# Fitting a minibinder to a phenylalanine patch on a leucine-rich repeat

A phenylalanine on a short helix, flanked by other aromatic residues, marks this site on a leucine-rich repeat domain from Pentapetalae, a group of flowering plants. Beside it runs the edge of a strand.

Target sequence: MLKLRWTNLSGLVPLFLSQLTNLNFLDLSFNNLTGSITLELAKLTKLGALHLDRNKLIGTIPESFGAFIENDPDLYLSHNRLTGDIPKSLGYIKFTVIDFSRNQLTGDFSMFFWDK

Starting minibinder: MTKQEMIDEMKELVRKARKIGDKMKIINTFEVDDGDEYDVILDIKRATVEVIDEDDDVEIIEVNN

Backbone model:
Amino acid sequence: MLKLRWTNLSGLVPLFLSQLTNLNFLDLSFNNLTGSITLELAKLTKLGALHLDRNKLIGTIPESFGAFIENDPDLYLSHNRLTGDIPKSLGYIKFTVIDFSRNQLTGDFSMFFWDK
Amino acid sequence: MTKQEMIDEMKELVRKARKIGDKMKIINTFEVDDGDEYDVILDIKRATVEVIDEDDDVEIIEVNN
């Protein structure tokens, strides 16, 4: 598990984190991270939870996040500047919790509520 | 869309999700016609819609079938 909450991180989400493929928990919340969410975070398929909330992240949620179907993590993306549609690939994941509040995302919640 | 119309739509989504056996919690933000914003928590397992206004005042609404 790696908790870097409230550590004044700035700049992009660090690419080296995607190499830590045995992580079961990653918390980068409450920082000043900017730029787009790196596609390579989807390599962390053993996560039980991913916290990226309360940063300054922009752009779209990566389609590559569909890879989280391997372990169905809780996903916290709130309080960022994310835009665009929520990727359809996320609709296949059996999330226990998913939080996209306080962004500029679009999409239909019905994509999560179908017979999986 | 008015606040009450938003709530009614969220309640219907919860009903649909429960019929298919979903137990997810989904949180998002909605803006209604008068410009007010609400954080809305759909708790499918508990059958609730939780509505949080800009002053962090919470209303918890039970979803009945």
């Amino acid at each position: 598990m790696l908790k870097l909450r409230w550590t004044n991180l700035s700049g992009l989400v660090p690419l080296f984190l995607s190499q830590l493929t045995n992580l079961n928990f990653l918390d980068l919340s409450f920082n000043n991270l900017t730029g787009s969410i790196t596609l390579e975070l989807a390599k962390l398929t053993k996560l039980g939870a991913l916290h990226l909330d309360r940063n300054k992240l922009i752009g779209t949620i990566p389609e590559s996040f569909g890879a989280f179907i391997e372990n169905d993590p809780d996903l916290y993306l709130s309080h960022n500047r994310l835009t665009g549609d929520i990727p359809k690939s996320l609709g296949y994941i059996k999330f226990t919790v998913i939080d996209f509040s306080r962004n500029q995302l679009t999409g239909d919640f019905s994509m999560f509520f179908w017979d999986k | 869309m008015t606040k009450q119309e938003m709530i009614d739509e969220m309640k219907e989504l919860v009903r649909k999700a429960r019929k298919i056996g979903d137990k997810m919690k989904i949180i998002n933000t909605f803006e209604v016609d008068d410009g007010d914003e609400y954080d809305v928590i759909l708790d499918i397992k508990r059958a609730t819609v939780e509505v949080i206004d800009e002053d962090d005042d919470v209303e918890i609404i039970e979803v009945n079938n």

Every structure here, and every rise, fall or tie in rank, is a computed estimate rather than a measurement.

At the start, the binder's first strand pairs with target Thr96, Ile98 and Phe100 through backbone hydrogen bonds. Its helix and loops meet target Phe113, and its Asp39 forms a salt bridge with target Arg102. Each step edits the running best. Residues numbered up to 65 below are the binder's; higher numbers are the target's.

## The strands and their neighbours

What does Asn28Phe + Asp39Lys do?

Result: The design ranks lower than the start and has no reliable docking. Asn28, on the first strand, lay against target Phe100 and Phe109. Lys39, on the second, puts a positive charge where Asp39 paired with Arg102, so repulsion may contribute, as may the bulky new ring.

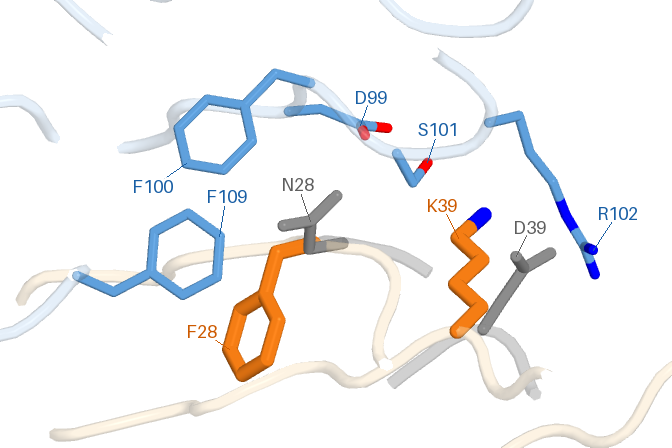
Asn28Phe + Asp39Lys near target Phe100, Arg102 and Phe109, with old side chains gray, new ones orange and target residues blue. Only one of the repeated predictions is pictured each time, with dashes for its possible hydrogen bonds; the text counts only contacts that most of the models share.

How does Lys23Ser + Ile26Leu + Phe30Ile fare?

Result: It ranks about level, and the start stays. Leu26 keeps isoleucine's partners, target Ile98, Phe109, Phe112 and Phe113. Ile30 still meets Phe109, now joined by binder Met10, and the loop loses only Lys23's slight touch on Thr96.

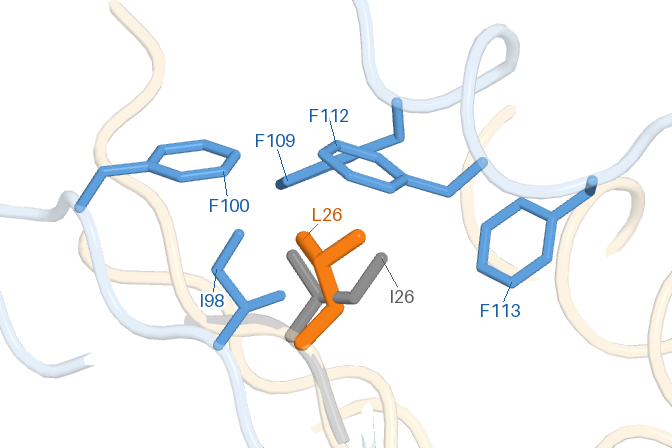
Ile26Leu among target Ile98, Phe109, Phe112 and Phe113.

What about Ile26Leu + Ile44Val?

Result: This pair ranks higher and becomes the running best. Leu26 also reaches target Phe100, while the shorter Val44, in a loop, only grazes Phe113, and binder Ile20 leaves that ring. Leucine may suit the hydrophobic cluster, but it also featured in the preceding tie, so neither edit earns sole credit.

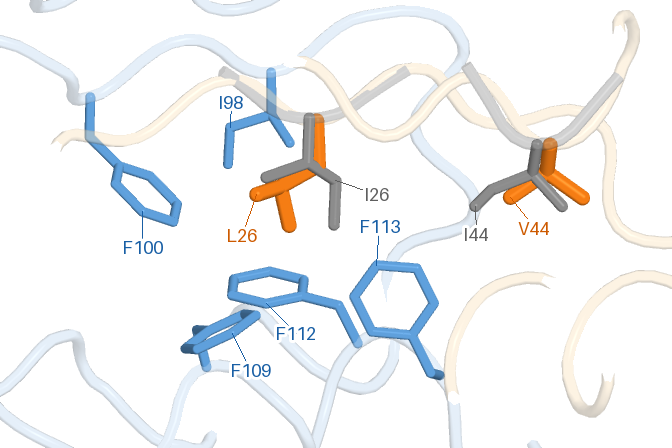
Ile26Leu + Ile44Val with target Ile98, Phe100 and Phe113.

Where does Leu26Lys + Leu42Phe land?

Result: It ranks far lower, without a dependable placement. Lysine brings charge into the hydrophobic cluster, where shedding water is probably costly. Phenylalanine may also crowd the spot where Leu42, on the second strand, met target Phe113.

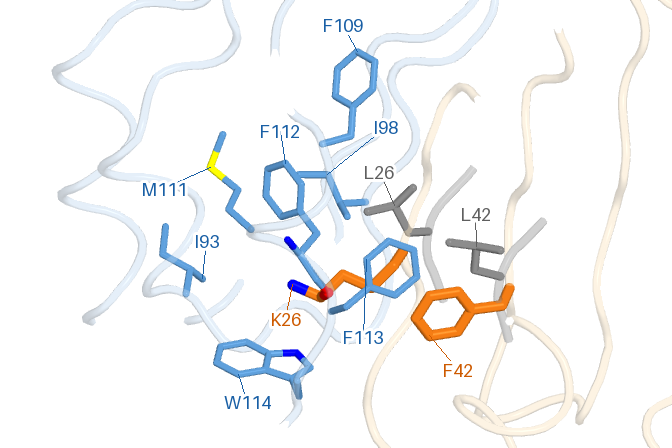
Leu26Lys + Leu42Phe near target Ile98, Phe109 and Phe113.

What follows from Lys25Leu + Asn28Trp + Phe30His?

Result: The variant ranks lower. Leu25 keeps the backbone bonds and adds target Val97, while Trp28 reaches beyond Phe100 to Ile86, Leu105, Thr106 and Phe109. The more polar His30, however, scarcely meets Phe109. Extra contacts do not guarantee a higher rank.

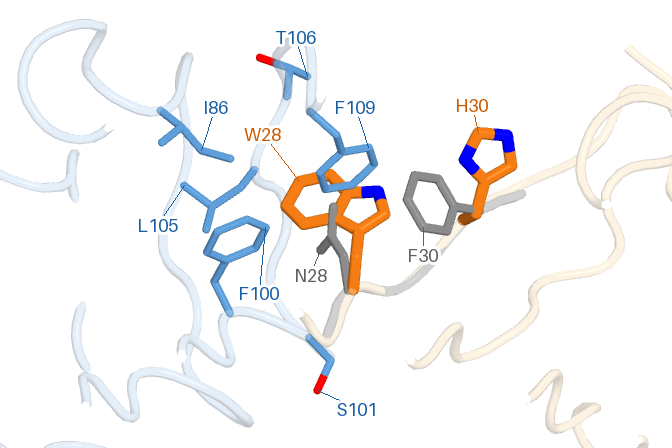
Asn28Trp + Phe30His with target Ile86, Phe100, Leu105 and Phe109.

And Ile20Val + Leu26Met + Asp39Ser?

Result: The rank is lower and the docking uncertain. Valine shortens the helix residue that met target Trp114 and Asp115, methionine puts a more flexible chain in the cluster, and serine cannot form the salt bridge to Arg102. Any of these could matter.

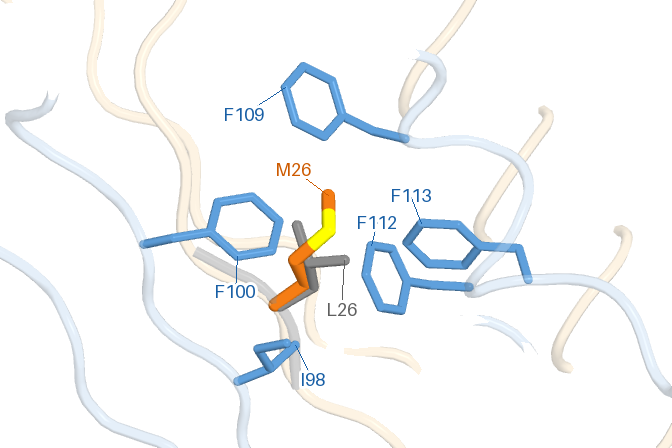
Leu26Met among target Ile98, Phe100, Phe109 and Phe113.

How does Met24Asn + Leu42Phe compare?

Result: It ranks far lower, and no trustworthy complex emerges. Met24, in a loop, rested on target Phe95, Phe112 and Phe113, an unlikely home for polar asparagine. Leu42Phe again accompanies a large drop but is never tested alone.

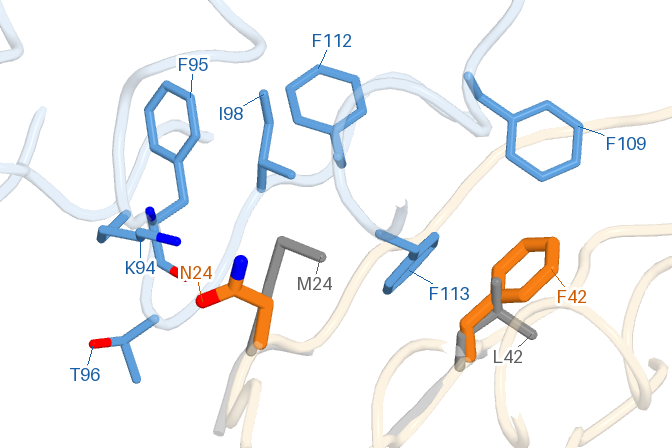
Met24Asn + Leu42Phe near target Phe95, Phe112 and Phe113.

What happens with Asn28Ile + Phe30Ile?

Result: The design ranks lower, its placement unresolved. Asn28 met target Phe100, and Phe30 met Phe109. Since Ile30 appeared in an earlier tie, suspicion leans toward position 28, although the surrounding sequence differs.

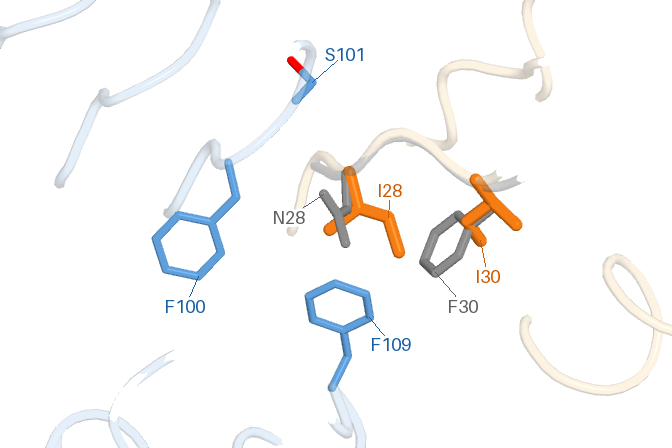
Asn28Ile + Phe30Ile beside target Phe100, Ser101 and Phe109.

## The helix, its loop and the rim of the patch

What does Ile20Val + Phe30Ala bring?

Result: A far lower rank, with no settled docking. Both edits remove hydrophobic surface, one beside target Trp114 and Asp115, the other at Phe109. Alanine is probably too short to cover that ring.

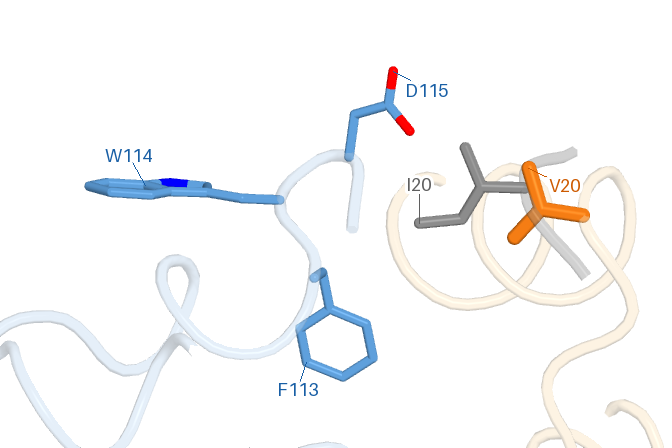
Ile20Val beside target Phe113, Trp114 and Asp115.

How does Ile20Lys + Asn28Leu + Asp39Glu do?

Result: It ranks far lower and cannot be placed reliably. Lysine adds charge near target Asp115, leucine replaces a polar group beside Phe100, and glutamate lengthens the acid facing Arg102. The former contacts do not reveal the cause.

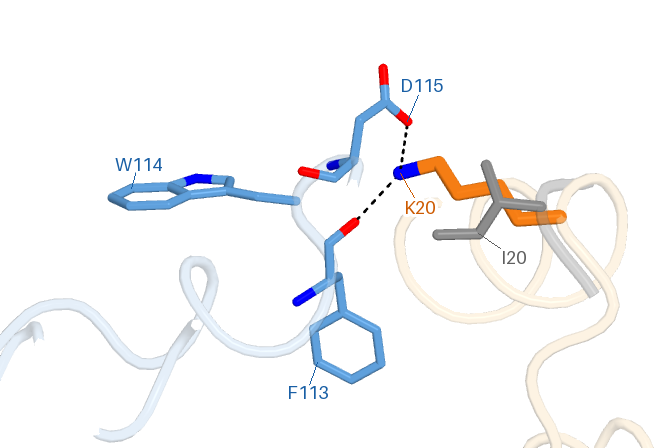
Ile20Lys near target Phe113, Trp114 and Asp115.

What about Ile20Lys + Met24Ile?

Result: The pair ranks higher and is carried forward. Lys20 gives up target Trp114 but forms a salt bridge with Asp115 and a hydrogen bond to the Phe113 backbone. Ile24 keeps methionine's aromatic partners, and binder Lys25 regains Val97. Lysine is evidently tolerated at 20, which suggests the previous drop involved Asn28Leu or Asp39Glu.

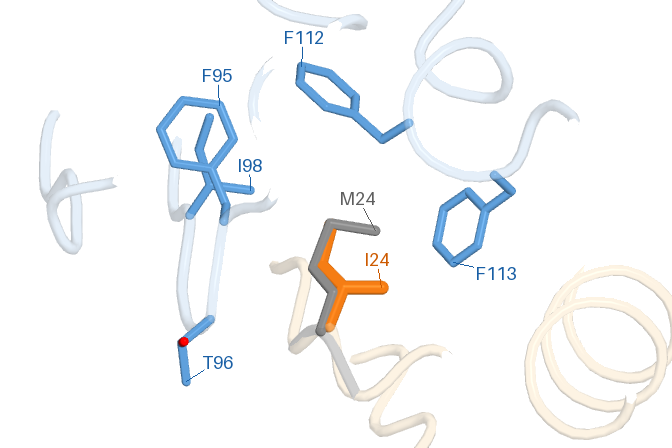
Met24Ile with target Phe95, Phe112 and Phe113.

Where does Lys16Arg + Asp22Ser + Phe30Leu land?

Result: Ranking higher, it becomes the running best. Arg16, on the helix, lies against target Trp114 where lysine had no lasting contact; arginine's flat, charged tip often suits aromatic rings. Leu30 retains Phe109, and loop position 22 still has no steady partner. Binder Ala17 gains Phe113 as Lys25 loses Val97. The edits' contributions cannot be separated.

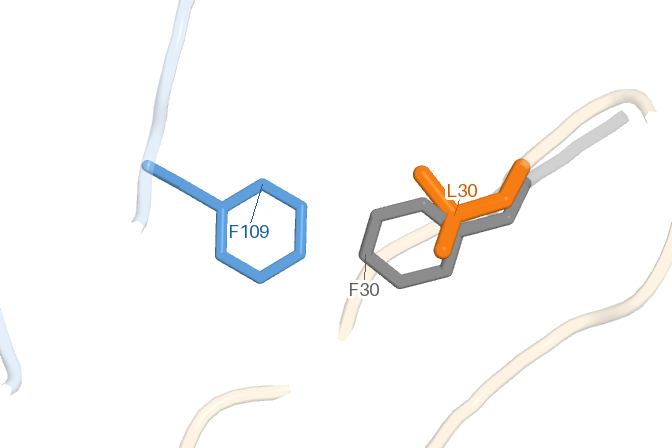
Phe30Leu beside target Phe109.

## The strand face over the aromatic cluster

What does Arg16Lys + Leu26Glu do?

Result: The design ranks far lower, with no credible docking. It gives up the arginine on target Trp114 and puts an acid where leucine met Ile98, Phe109, Phe112 and Phe113. Burying an unpaired charge is a likely penalty.

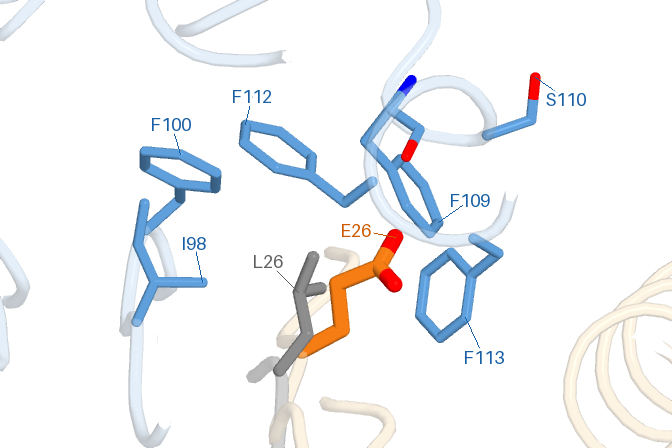
Leu26Glu, laid onto the earlier design's pose, among target Ile98, Phe109 and Phe113.

And Lys25Tyr + Leu26Asp?

Result: This ranks far lower too, its placement uncertain. Lys25 bonded to target Thr96 and Ile98 through its backbone, which tyrosine could also do. Aspartate is the likelier problem, since every step that puts charge at 26 falls sharply.

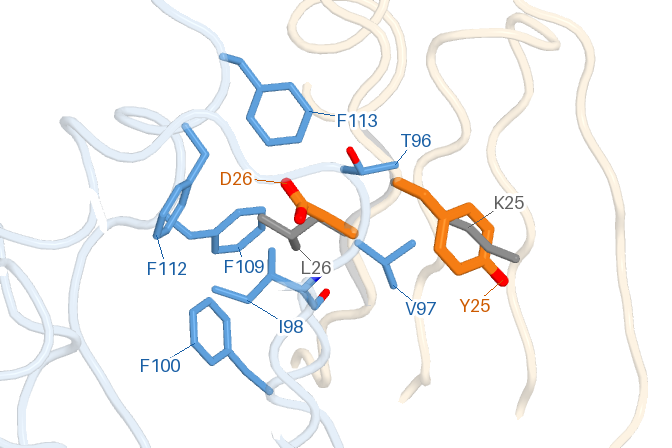
Lys25Tyr + Leu26Asp, laid onto the earlier design's pose, near target Thr96, Ile98 and Phe112.

How does Lys23Met + Leu30Gly fare?

Result: Its rank is far lower and its docking unclear. Lys23 only brushed target Thr96, whereas Leu30 covered Phe109. Glycine removes that side chain and may also loosen the strand.

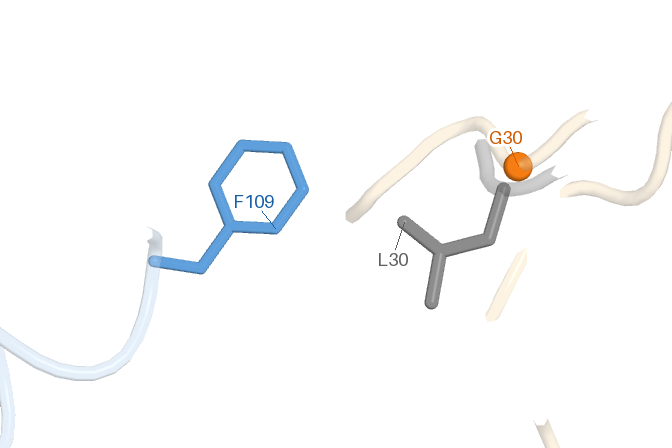
Leu30Gly beside target Phe109.

What follows from Asn28His + Leu30Phe + Leu42Glu?

Result: The variant ranks far lower and lacks a reliable pose. Phe30 served in earlier running bests, which points toward the other edits. Glutamate puts charge where Leu42 met target Phe113, and histidine enlarges a residue that only skimmed Phe100, Ser101 and Phe109.

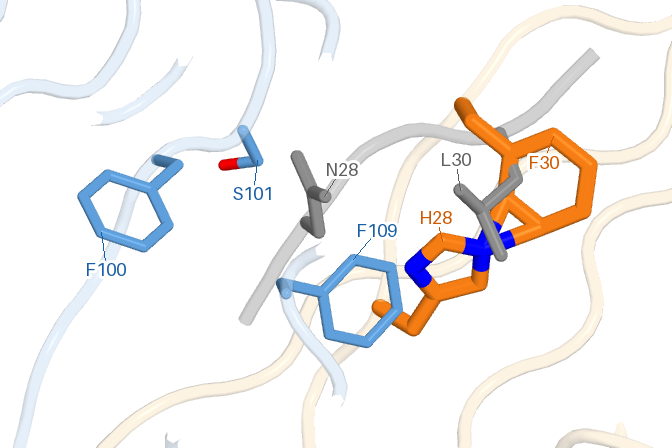
Asn28His + Leu30Phe, laid onto the earlier design's pose, near target Phe100, Ser101 and Phe109.

## Around target Phe113

What happens with Ala17Gly + Lys20Ile?

Result: It ranks higher, and both edits are kept. Ile20 trades the salt bridge for packing across target Phe113, Trp114 and Asp115, while Gly17 hardly meets Phe113. Binder Leu13 gains Phe109, and Ile24 gains Ile98. Losing alanine's methyl may let the helix settle differently, though glycine usually destabilizes helices.

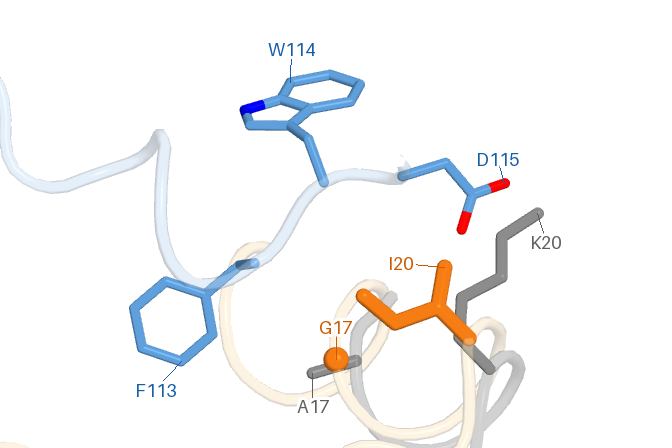
Ala17Gly + Lys20Ile with target Phe113, Trp114 and Asp115.

How does Leu13Met + Ile24Leu + Leu26Val compare?

Result: It ranks lower. Met13 keeps target Phe109, Ser110 and Phe113, but Leu24 loses Ile98 and the shorter Val26 loses Phe112. Binder Arg16 and Ile20 both leave Trp114. These losses plausibly outweigh Leu42's new contact with Phe109.

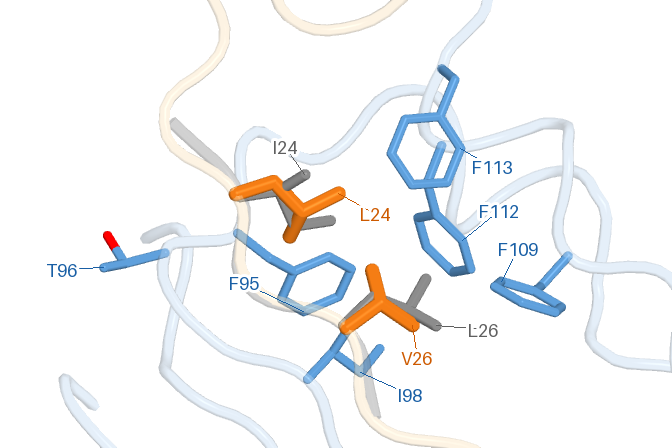
Ile24Leu + Leu26Val among target Phe95, Ile98, Phe112 and Phe113.

## The whole interface

The overall best ranks far higher than the start and has a confidently predicted interface. It carries Lys16Arg + Ala17Gly + Asp22Ser + Met24Ile + Ile26Leu + Phe30Leu + Ile44Val, with position 20 back at isoleucine.

Final sequence: MTKQEMIDEMKELVRRGRKIGSKIKLINTLEVDDGDEYDVILDVKRATVEVIDEDDDVEIIEVNN

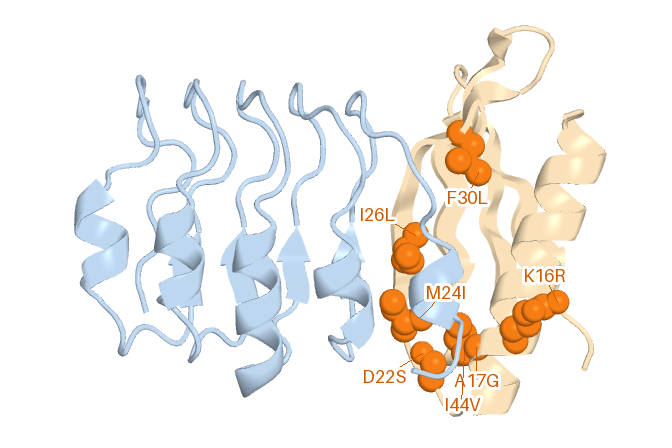
The final complex, with the target pale blue, the binder pale orange and side chains that differ from the start as orange spheres.

The predictions favor a binder that pairs its backbone at 25 and 27 with the target's strand and covers the aromatic patch with medium-sized aliphatic side chains. Leu26 sits in the middle, Ile24 reaches target Phe95 and Phe112, Leu13 and Leu30 cover Phe109, and Ile20, Leu42 and Val44 surround Phe113, with a small residue at 17. At the rim, they favor Arg16 against target Trp114 and Asp39 paired with Arg102.

They disfavor charge at 26, phenylalanine or glutamate at 42, asparagine at 24, tiny residues at 30, bulkier replacements for Asn28 and the loss of Asp39. Because edits always come in groups, these preferences are inferred from patterns across the steps.